Client: The target is primosomal replication protein N from Rhodocyclales, possibly one domain of it, and the binder is a 64-residue minibinder.
Target sequence: MITERVGDTGTQTIVDNALRITGCLYERDALRMTPARIPVLSFKLRHQSVQRELEVERNVSCELSVMAMGPLAQQLAATPLGVLMVVEGFLTARSLKNQNPVLHVQKYELLAQAQ
Starting binder, the first baseline: GGGPSDAEKAAVIARAKRQWDRNFEQWLASLIETKGPLSEEEIAAYKQAYDELFEEYVADYRAS

This is the structural model for those sequences.
Amino acid sequence: MITERVGDTGTQTIVDNALRITGCLYERDALRMTPARIPVLSFKLRHQSVQRELEVERNVSCELSVMAMGPLAQQLAATPLGVLMVVEGFLTARSLKNQNPVLHVQKYELLAQAQ
Amino acid sequence: GGGPSDAEKAAVIARAKRQWDRNFEQWLASLIETKGPLSEEEIAAYKQAYDELFEEYVADYRAS
């Protein structure tokens, strides 16, 4: 008997997997369509900031692989490269064998700064 | 050492699929929050797309 389905329909017991990060839209693949005709877009976010770790300020930077689908993919495909944005979503591996993380977009907000 | 058996691969893929389906529900909820309610046909199309992406997600593992 599978009782986990009942738990999932009631109160979900999920571990946090929510990322909110600011970065510039960088390197974008061509928009593609699945056989079900849903748009999918992969791109990179380039993050640069100053963060405080304990009492030390640190310049930090990274590039993050990002995937969007549906209406968000169409919108982001039309967004100019270099635009600063805040992205919210969750991380999962690129593939079952490739554990490099990819951020799957749930929400985003464009900011008024281009790079 | 030797790679996993077909049965072991299937079990791993099945476990990954269950988690993938939970991720779909979260993604769908976020989409509905942003765009408003979707028809059953729209939801089915998104589900099919998500299933197709799952096959891409597991392709390298199946091939190993």
């Amino acid at each position: 008997m599978i009782t986990e389905r009942v738990g999932d329909t009631g109160t979900q017991t999920i571990v946090d997997n929510a990322l909110r990060i600011t970065g510039c839209l960088y390197e974008r693949d061509a928009l593609r369509m699945t056989p079900a005709r849903i748009p999918v877009l992969s791109f990179k976010l380039r993050h640069q900031s100053v963060q405080r770790e304990l009492e030390v300020e640190r310049n930090v930077s990274c590039e993050l692989s990002v995937m969007a689908m549906g209406p968000l993919a169409q919108q982001l495909a039309a967004t100019p490269l270099g635009v600063l944005m805040v992205v919210e979503g969750f991380l999962t591996a690129r593939s079952l064998k490739n554990q490099n993380p990819v951020l799957h977009v749930q929400k985003y907000e464009l900011l008024a700064q281009a790079q | 050492g030797g790679g996993p058996s077909d049965a072991e691969k299937a079990a791993v893929i099945a476990r990954a699929k269950r988690q993938w389906d939970r991720n779909f529900e979260q993604w769908l909820a976020s989409l509905i929050e942003t765009k408003g309610p979707l028809s059953e046909e729209e939801i089915a199309a998104y589900k099919q797309a998500y299933d197709e992406l799952f096959e891409e997600y597991v392709a390298d593992y199946r091939a190993s």
All structures and binding effects discussed here are computed; they are plausible, but none is measured.

Client: Would p.Asn23Val plus p.Glu52Gln help or hurt the interaction with the target?

Consultant: Neither, really; the predicted change is negligible, so the baseline stays. On helix 1, Asn23 only grazes the target's Phe90, while Val23 packs against it. On helix 2, Glu52 hydrogen-bonds to target Thr34 and the backbone of Ala36 and packs on Pro35; Gln52 keeps only the Pro35 contact. Perhaps the nonpolar gain offsets the polar loss, but the pair can't show that.

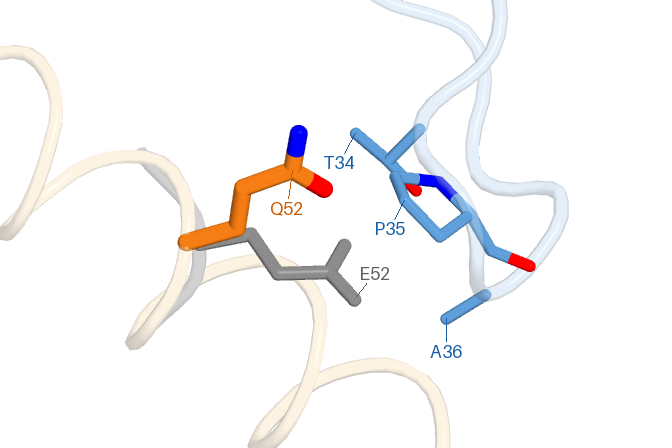
Close-up of p.Glu52Gln, with the old side chain gray, the new one orange, and the target's Thr34, Pro35 and Ala36 blue. These views use one predicted model apiece and draw its polar contacts as dashes; the text goes by what most predictions agree on, which may be fewer bonds.

Client: Could p.Asp60Val with p.Tyr61Glu, near the end of helix 2, give the binder a tighter hold?

Consultant: No, a looser hold is predicted, and the baseline stays. Asp60 hydrogen-bonds to the target's Ser95 and the backbone of Lys97, and Tyr61 packs on Leu96 and Lys97. The model can't place either replacement reliably, so the new contacts explain nothing. One plausible factor is that valine can't replace aspartate's charge beside Lys97.

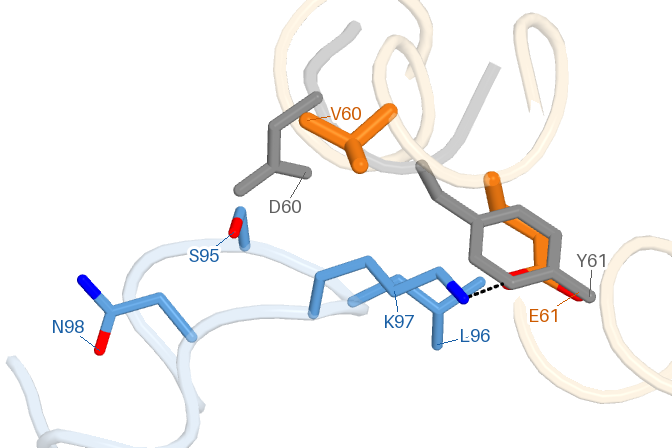
Close-up of p.Asp60Val and p.Tyr61Glu, with the target's Ser95, Leu96, Lys97 and Asn98.

Client: I need a binder at least as good as the baseline. Does p.Leu31Met with p.Gln48Ile clear that bar?

Consultant: Yes, it is predicted to match it, though without a gain, so the baseline is unchanged. On helix 1, Met31 packs on target Pro71, which Leu31 only brushes. On helix 2, residue 48 rests on Ala36 either way. Ala36 is small, which may be why swapping its neighbour matters little.

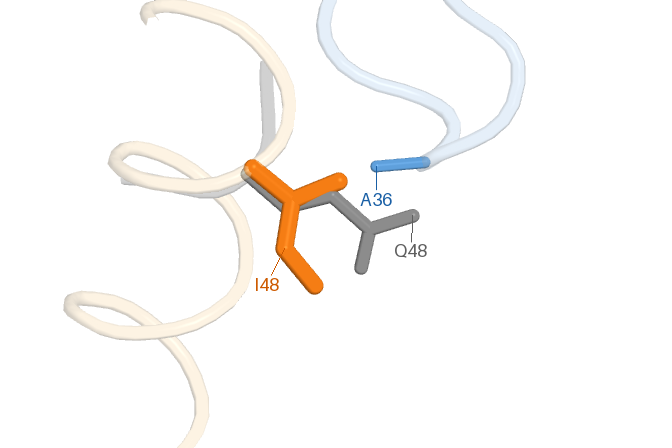
Close-up of p.Gln48Ile beside the target's Ala36.

Client: Suppose p.Leu31Gln and p.Lys35Phe were introduced together on helix 1. What would happen to binding?

Consultant: It would likely improve, by a large predicted margin, and this pair becomes the baseline. Leu31 and Lys35 both make only slight contact with the target's Pro71. Gln31 packs on Leu72 and its side chain hydrogen-bonds to the backbone of Gln106; Phe35 packs on Pro71 and Leu72. An uncharged aromatic ring probably suits that nonpolar patch better than lysine does, but the two mutations' shares can't be separated.

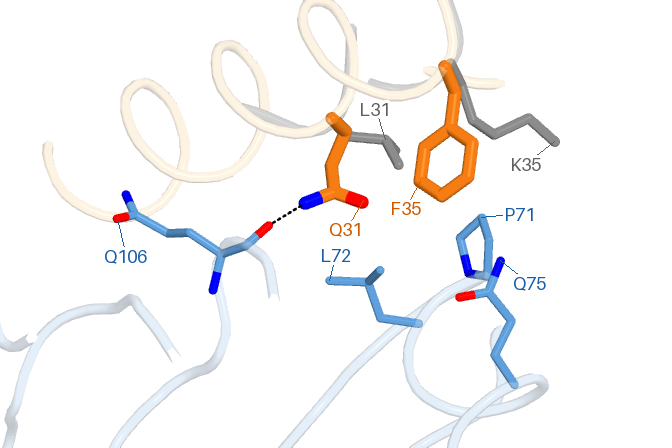
Close-up of p.Leu31Gln and p.Lys35Phe, with the target's Pro71, Leu72, Gln75 and Gln106.

Client: How does the variant with p.Gly2Pro and p.Val58Ile compare with the baseline in affinity for the target?

Consultant: It is predicted to outperform it, and is carried forward. Residue 2, in the N-terminal loop, has no steady target contact before or after. Residue 58, on helix 2, packs on the target's Leu96 in both versions; isoleucine's extra bulk may fill that contact better. Elsewhere, Gln26 gains packing on Phe90 while Gln31 loses Leu72. The contacts don't settle which mutation matters.

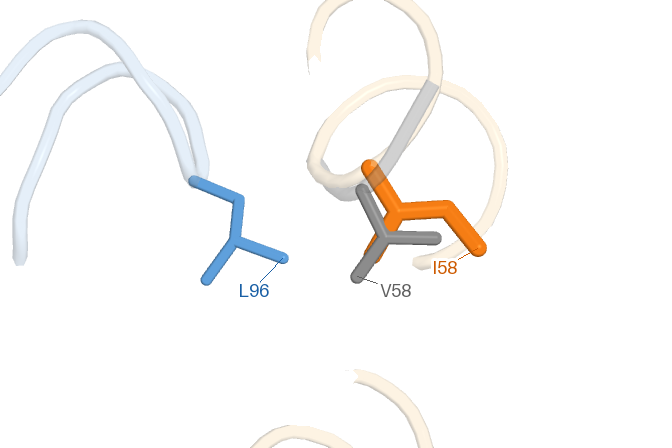
Close-up of p.Val58Ile beside the target's Leu96.

Client: Is p.Tyr57Ser, on helix 2, favourable or unfavourable for binding?

Consultant: Unfavourable, by prediction; the baseline stays. Tyr57 packs across the target's Ala93, Arg94, Ser95 and Leu96, and its backbone hydrogen-bonds with that of Leu96. Ser57 keeps the backbone link but loses the packing, and Leu53 also loses its contact with Val40. With one mutation here, the small side chain is the likely culprit.

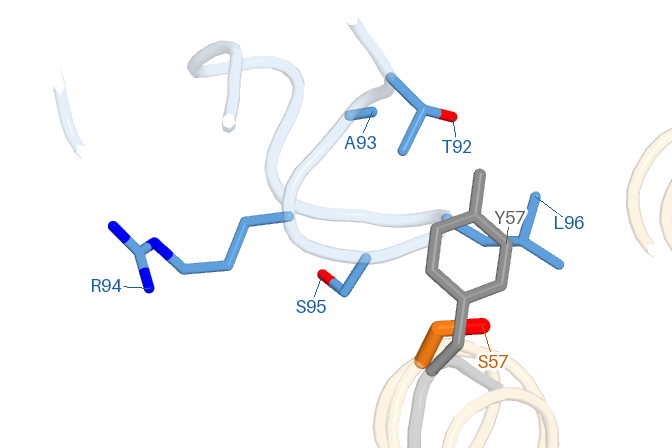
Close-up of p.Tyr57Ser, with the target's Thr92, Ala93, Arg94, Ser95 and Leu96.

Client: Would p.Asn23Asp together with p.Ala45Gly help or hurt?

Consultant: Hurt, and badly, according to the model, so the baseline holds. Asp23 still packs on target Phe90, and residue 45, on helix 2, just skims Ala36 and Ile38 in both versions. The visible loss is the hydrogen bond from Gln26's backbone to Gln106. Glycine may loosen the helix, but the direct contacts don't account for so large a drop.

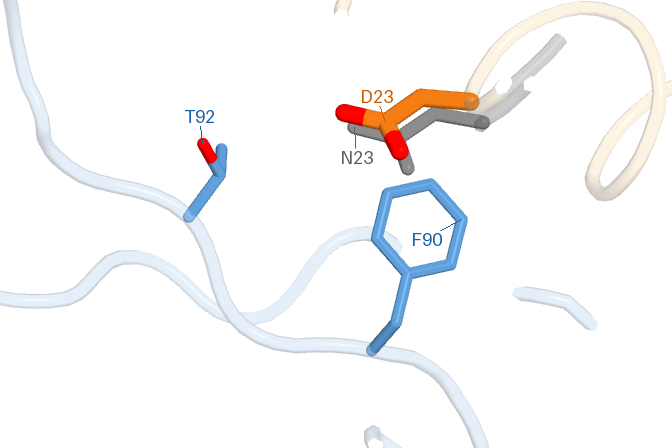
Close-up of p.Asn23Asp, with the target's Phe90 and Thr92.

Client: Could p.Glu52Pro give a tighter hold?

Consultant: No, a much looser one is predicted, and the baseline stays. Glu52's hydrogen bonds to target Thr34 and the Ala36 backbone go, as does its packing on Pro35; Pro52 has no steady contact. Leu53 also loses Val40. Proline tends to disrupt a helix, which probably adds to the damage.

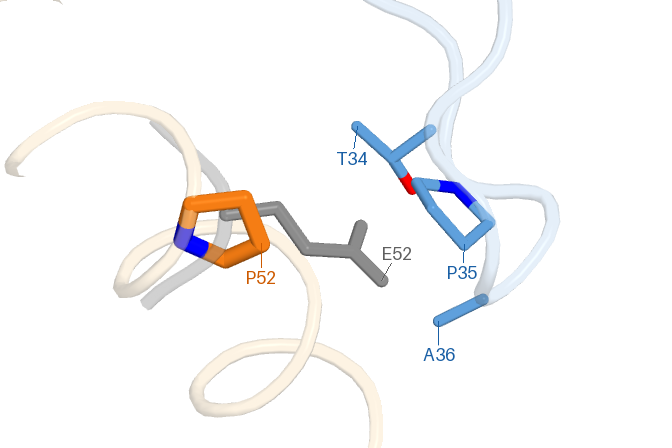
Close-up of p.Glu52Pro, with the target's Thr34, Pro35 and Ala36.

Client: Does the variant with p.Ser30Ala and p.Gln48Leu at least equal the baseline?

Consultant: Yes, it is expected to match it, but it offers no advance, so the baseline is kept. On helix 1, residue 30 packs on the target's Gln106 as serine or alanine. Residue 48 still packs on Ala36, and Glu52 gains a contact there too. Both sites apparently tolerate a small change in polarity, at least in combination.

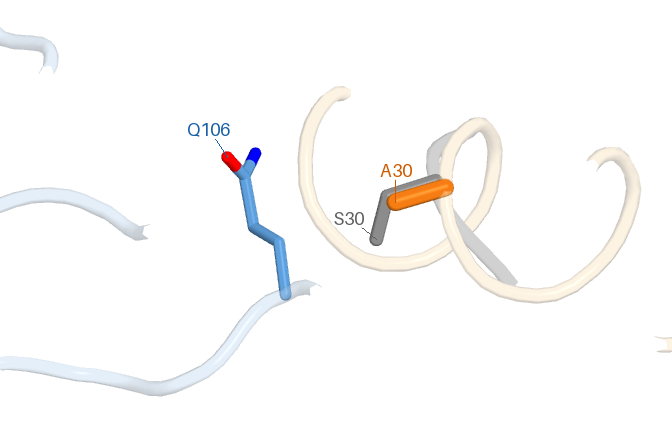
Close-up of p.Ser30Ala beside the target's Gln106.

Client: Suppose p.Phe35Val and p.Glu52Asp were introduced. What would happen to binding?

Consultant: It would probably weaken greatly, so the baseline remains. Phe35's packing on target Pro71 and Leu72 vanishes, as Val35 makes no steady contact. Asp52 keeps the hydrogen bond to the Ala36 backbone and packs on Thr34 and Pro35, but loses the hydrogen bond to Thr34. Gln26 also loses Phe90, while Leu53 gains Met69. Valine is probably too small to replace the ring, though both mutations may contribute.

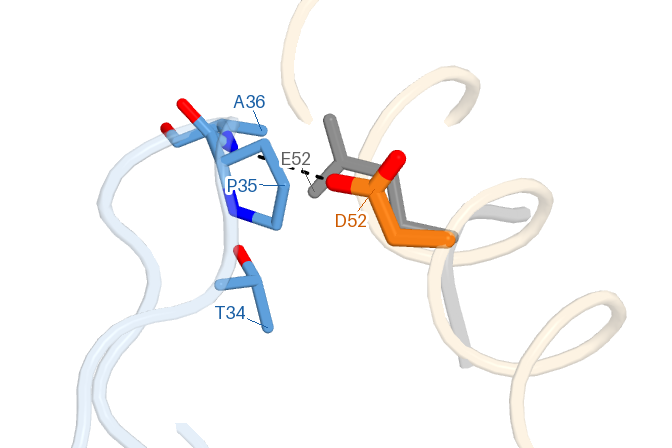
Close-up of p.Glu52Asp, with the target's Thr34, Pro35 and Ala36.

Client: How does p.Arg22Trp with p.Tyr46His compare with the baseline in affinity?

Consultant: It falls far short in the predictions, and the baseline stands. On helix 1, Trp22 packs on the target's Gln12 and Ile14, where Arg22 hardly meets Gln12. On helix 2, His46 keeps Ile38 but loses Pro71. Asn23 and Gln26 both lose Phe90, and Gln26's backbone bond to Gln106 goes. Leu53 gains Met69. The new tryptophan contacts evidently don't compensate; histidine's smaller, more polar ring may be part of the reason.

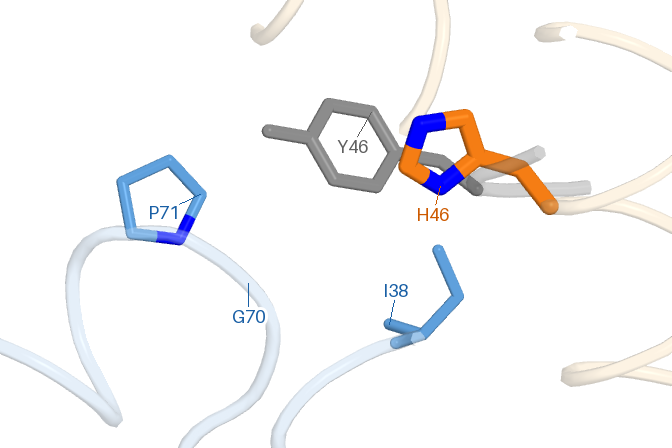
Close-up of p.Tyr46His, with the target's Ile38, Gly70 and Pro71.

Client: Are p.Tyr50Phe and p.Glu56Ala, both on helix 2, favourable or unfavourable together?

Consultant: Strongly unfavourable, by prediction; the baseline is retained. Phe50 still packs on the target's Met69, but Ala56 loses Glu56's salt bridge with Arg32. Gln26 loses both its Phe90 and Gln106 contacts, and Tyr46 loses Pro71, while Leu53 gains Met69. Leaving Arg32's charge unpaired is a likely cost, though the step doesn't isolate it.

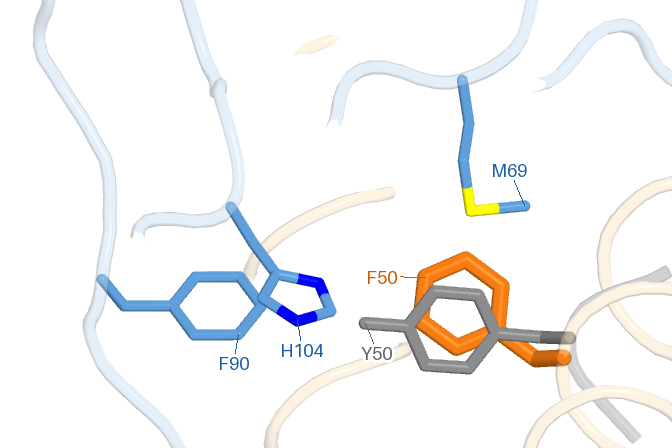
Close-up of p.Tyr50Phe, with the target's Met69, Phe90 and His104.

Client: Would p.Arg15Lys plus p.Leu53Thr help or hurt?

Consultant: Hurt, with a large predicted loss, so the baseline stays. Residue 15, on helix 1, has no steady contact either way, and its charge is kept. On helix 2, Leu53 packs on target Val40, whereas Thr53 only skims Met67 and Met69. Gln26 again loses Phe90 and its backbone bond to Gln106. Threonine's smaller, more polar side chain is the likelier problem, though not a proven one.

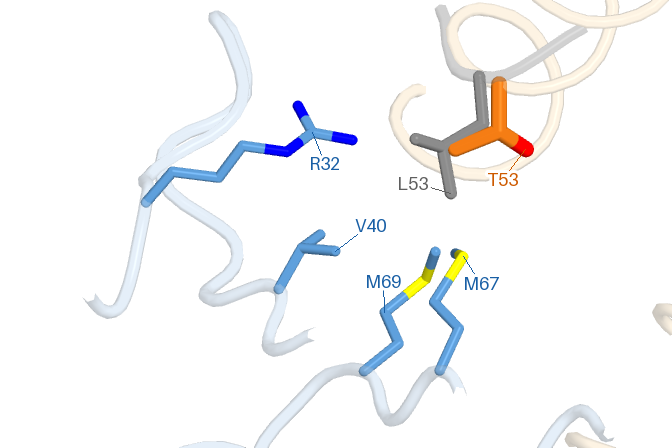
Close-up of p.Leu53Thr, with the target's Arg32, Val40, Met67 and Met69.

Client: Could p.Gln26Arg, on helix 1, give a tighter hold?

Consultant: Yes, a tighter hold is predicted, and this becomes the baseline. Gln26 packs on the target's Phe90, and its backbone hydrogen-bonds to Gln106. Arg26 keeps both, packs on Gln106 as well, and adds a side-chain hydrogen bond to the backbone of Asn17. Arginine's greater length probably allows that extra reach, and no other mutation shares the credit.

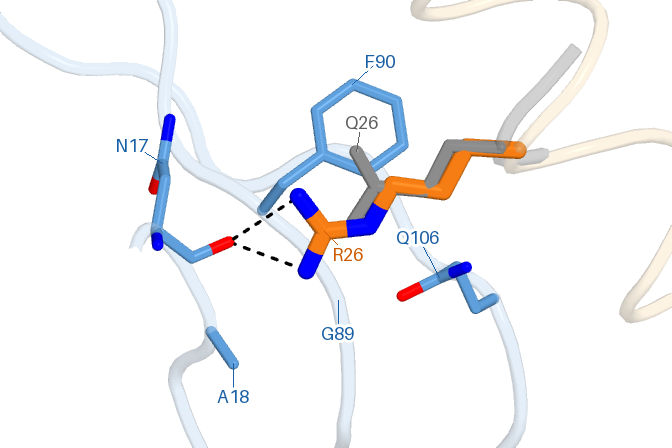
Close-up of p.Gln26Arg, with the target's Asn17, Ala18, Gly89, Phe90 and Gln106.

Client: Does p.Tyr50Met with p.Ile58Phe come out at least as good as the baseline?

Consultant: No, it is predicted to fall far short, and the baseline is kept. Tyr50 packs on target Met69 and Ile58 on Leu96, but neither replacement is placed dependably. The contacts therefore can't say which mutation does the harm; losing the aromatic ring at 50 is one possibility.

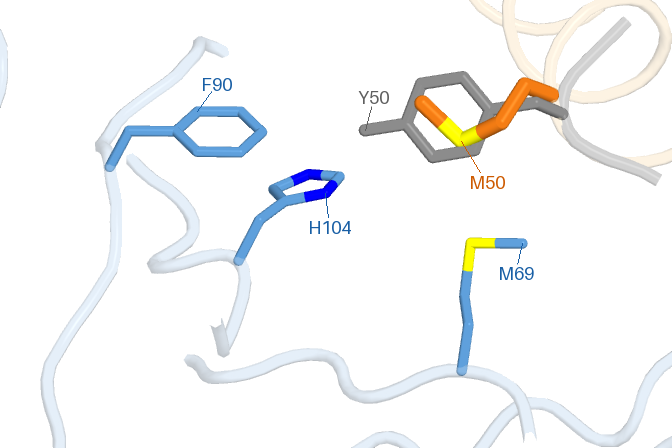
Close-up of p.Tyr50Met, with the target's Met69, Phe90 and His104.

Client: Suppose p.Asn23Asp returned, this time with p.Phe35Tyr. What then?

Consultant: Binding would probably weaken severely, so the baseline holds. Asp23 keeps Phe90, but Tyr35 packs only on the target's Leu72, losing Pro71. Ser30 loses its hydrogen bond to the Gln106 backbone, Tyr46 loses Pro71, and Glu52 loses its hydrogen bond to Thr34. Tyrosine's added hydroxyl may sit poorly against a nonpolar patch, but Asp23 could share the blame.

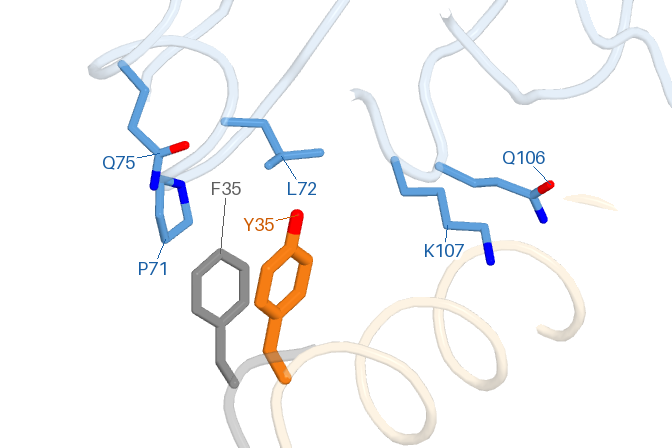
Close-up of p.Phe35Tyr, with the target's Pro71, Leu72, Gln75, Gln106 and Lys107.

Client: How does the variant with p.Tyr50Arg and p.Tyr57Arg compare with the baseline?

Consultant: It is predicted to bind less well, and the baseline stays. Arg50 keeps target Met69 and adds a hydrogen bond to His104. Arg57 hydrogen-bonds to Thr92 and the Ala93 backbone and keeps Ser95 and the backbone link to Leu96, but loses the broader packing. Extra hydrogen bonds don't rescue it, perhaps because Arg57 brings positive charge near the target's Arg94.

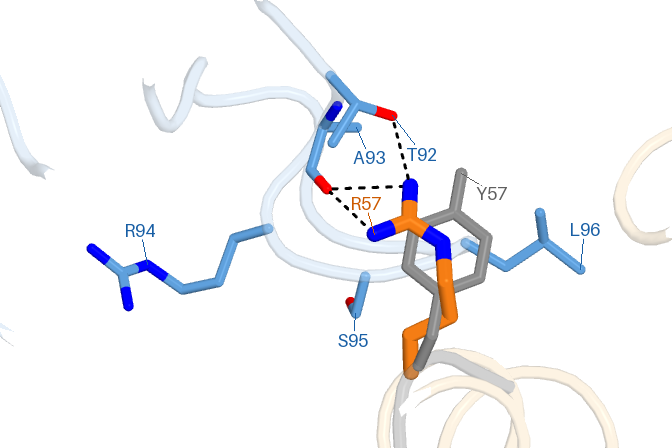
Close-up of p.Tyr57Arg, with the target's Thr92, Ala93, Arg94, Ser95 and Leu96.

Client: Are p.Ala49Tyr and p.Tyr57Leu, on helix 2, favourable or unfavourable?

Consultant: Unfavourable, by a wide predicted margin, so the baseline is unchanged. Ala49 packs on the target's Thr34 and Ile38, and Tyr57 spans Ala93 to Leu96. Neither new side chain has a trustworthy position. Tyrosine may be too bulky at 49, but the contacts can't confirm it.

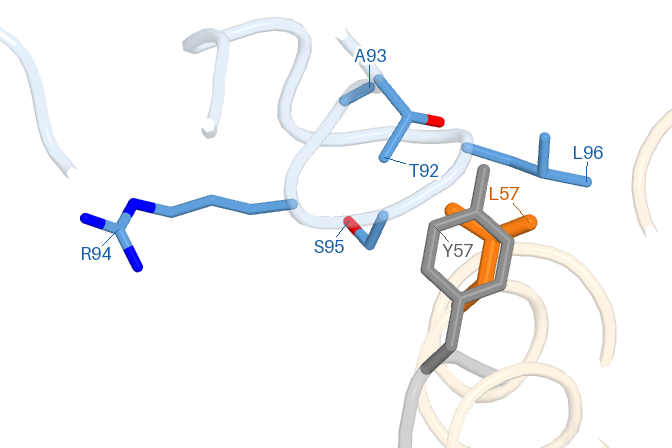
Close-up of p.Tyr57Leu, with the target's Thr92, Ala93, Arg94, Ser95 and Leu96.

Client: Which design is best overall, then?

Consultant: The one carrying p.Gly2Pro, p.Gln26Arg, p.Leu31Gln, p.Lys35Phe and p.Val58Ile, predicted to bind far better than the start.
Final sequence: GPGPSDAEKAAVIARAKRQWDRNFERWLASQIETFGPLSEEEIAAYKQAYDELFEEYIADYRAS

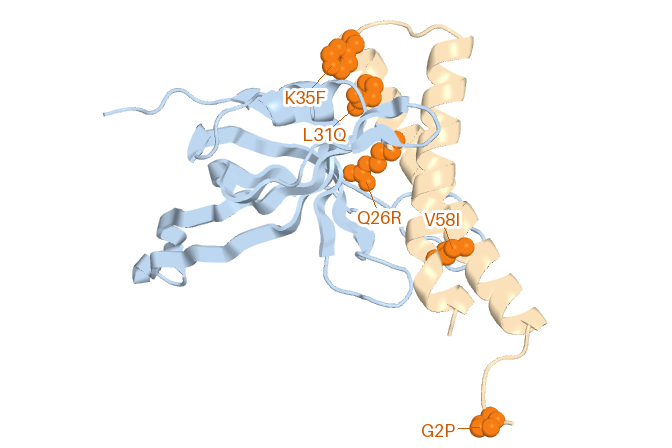
The whole final complex, with the target pale blue, the binder pale orange, and side chains that differ from the start shown as orange spheres.

Client: What does this target want from a binder?

Consultant: On helix 1, the predictions favor a long arginine at 26, reaching the target's Asn17 backbone beside Phe90, and phenylalanine at 35 against Pro71 and Leu72. Valine and tyrosine at 35 both appear in much weaker pairs. Gln31 arrives with Phe35, so its own value is uncertain.

On helix 2, they favor tyrosine at 57: serine alone weakens binding, and arginine and leucine do so in pairs. Keeping Tyr46, Ala49, Tyr50, Leu53 and Glu56 also looks wise, though every change there comes with a partner. Ile58 is a reasonable nonpolar choice against Leu96, and Asp60 and Tyr61 are best left together. Position 48 seems tolerant, since isoleucine and leucine both pass in neutral pairs.

Avoid proline at 52, the clearest single failure. Glutamate there looks useful but not strictly essential, as glutamine passes alongside Val23. Be wary of aspartate at 23, which features in two poor pairs, and don't count on extra hydrogen bonds to make up for lost aromatic packing.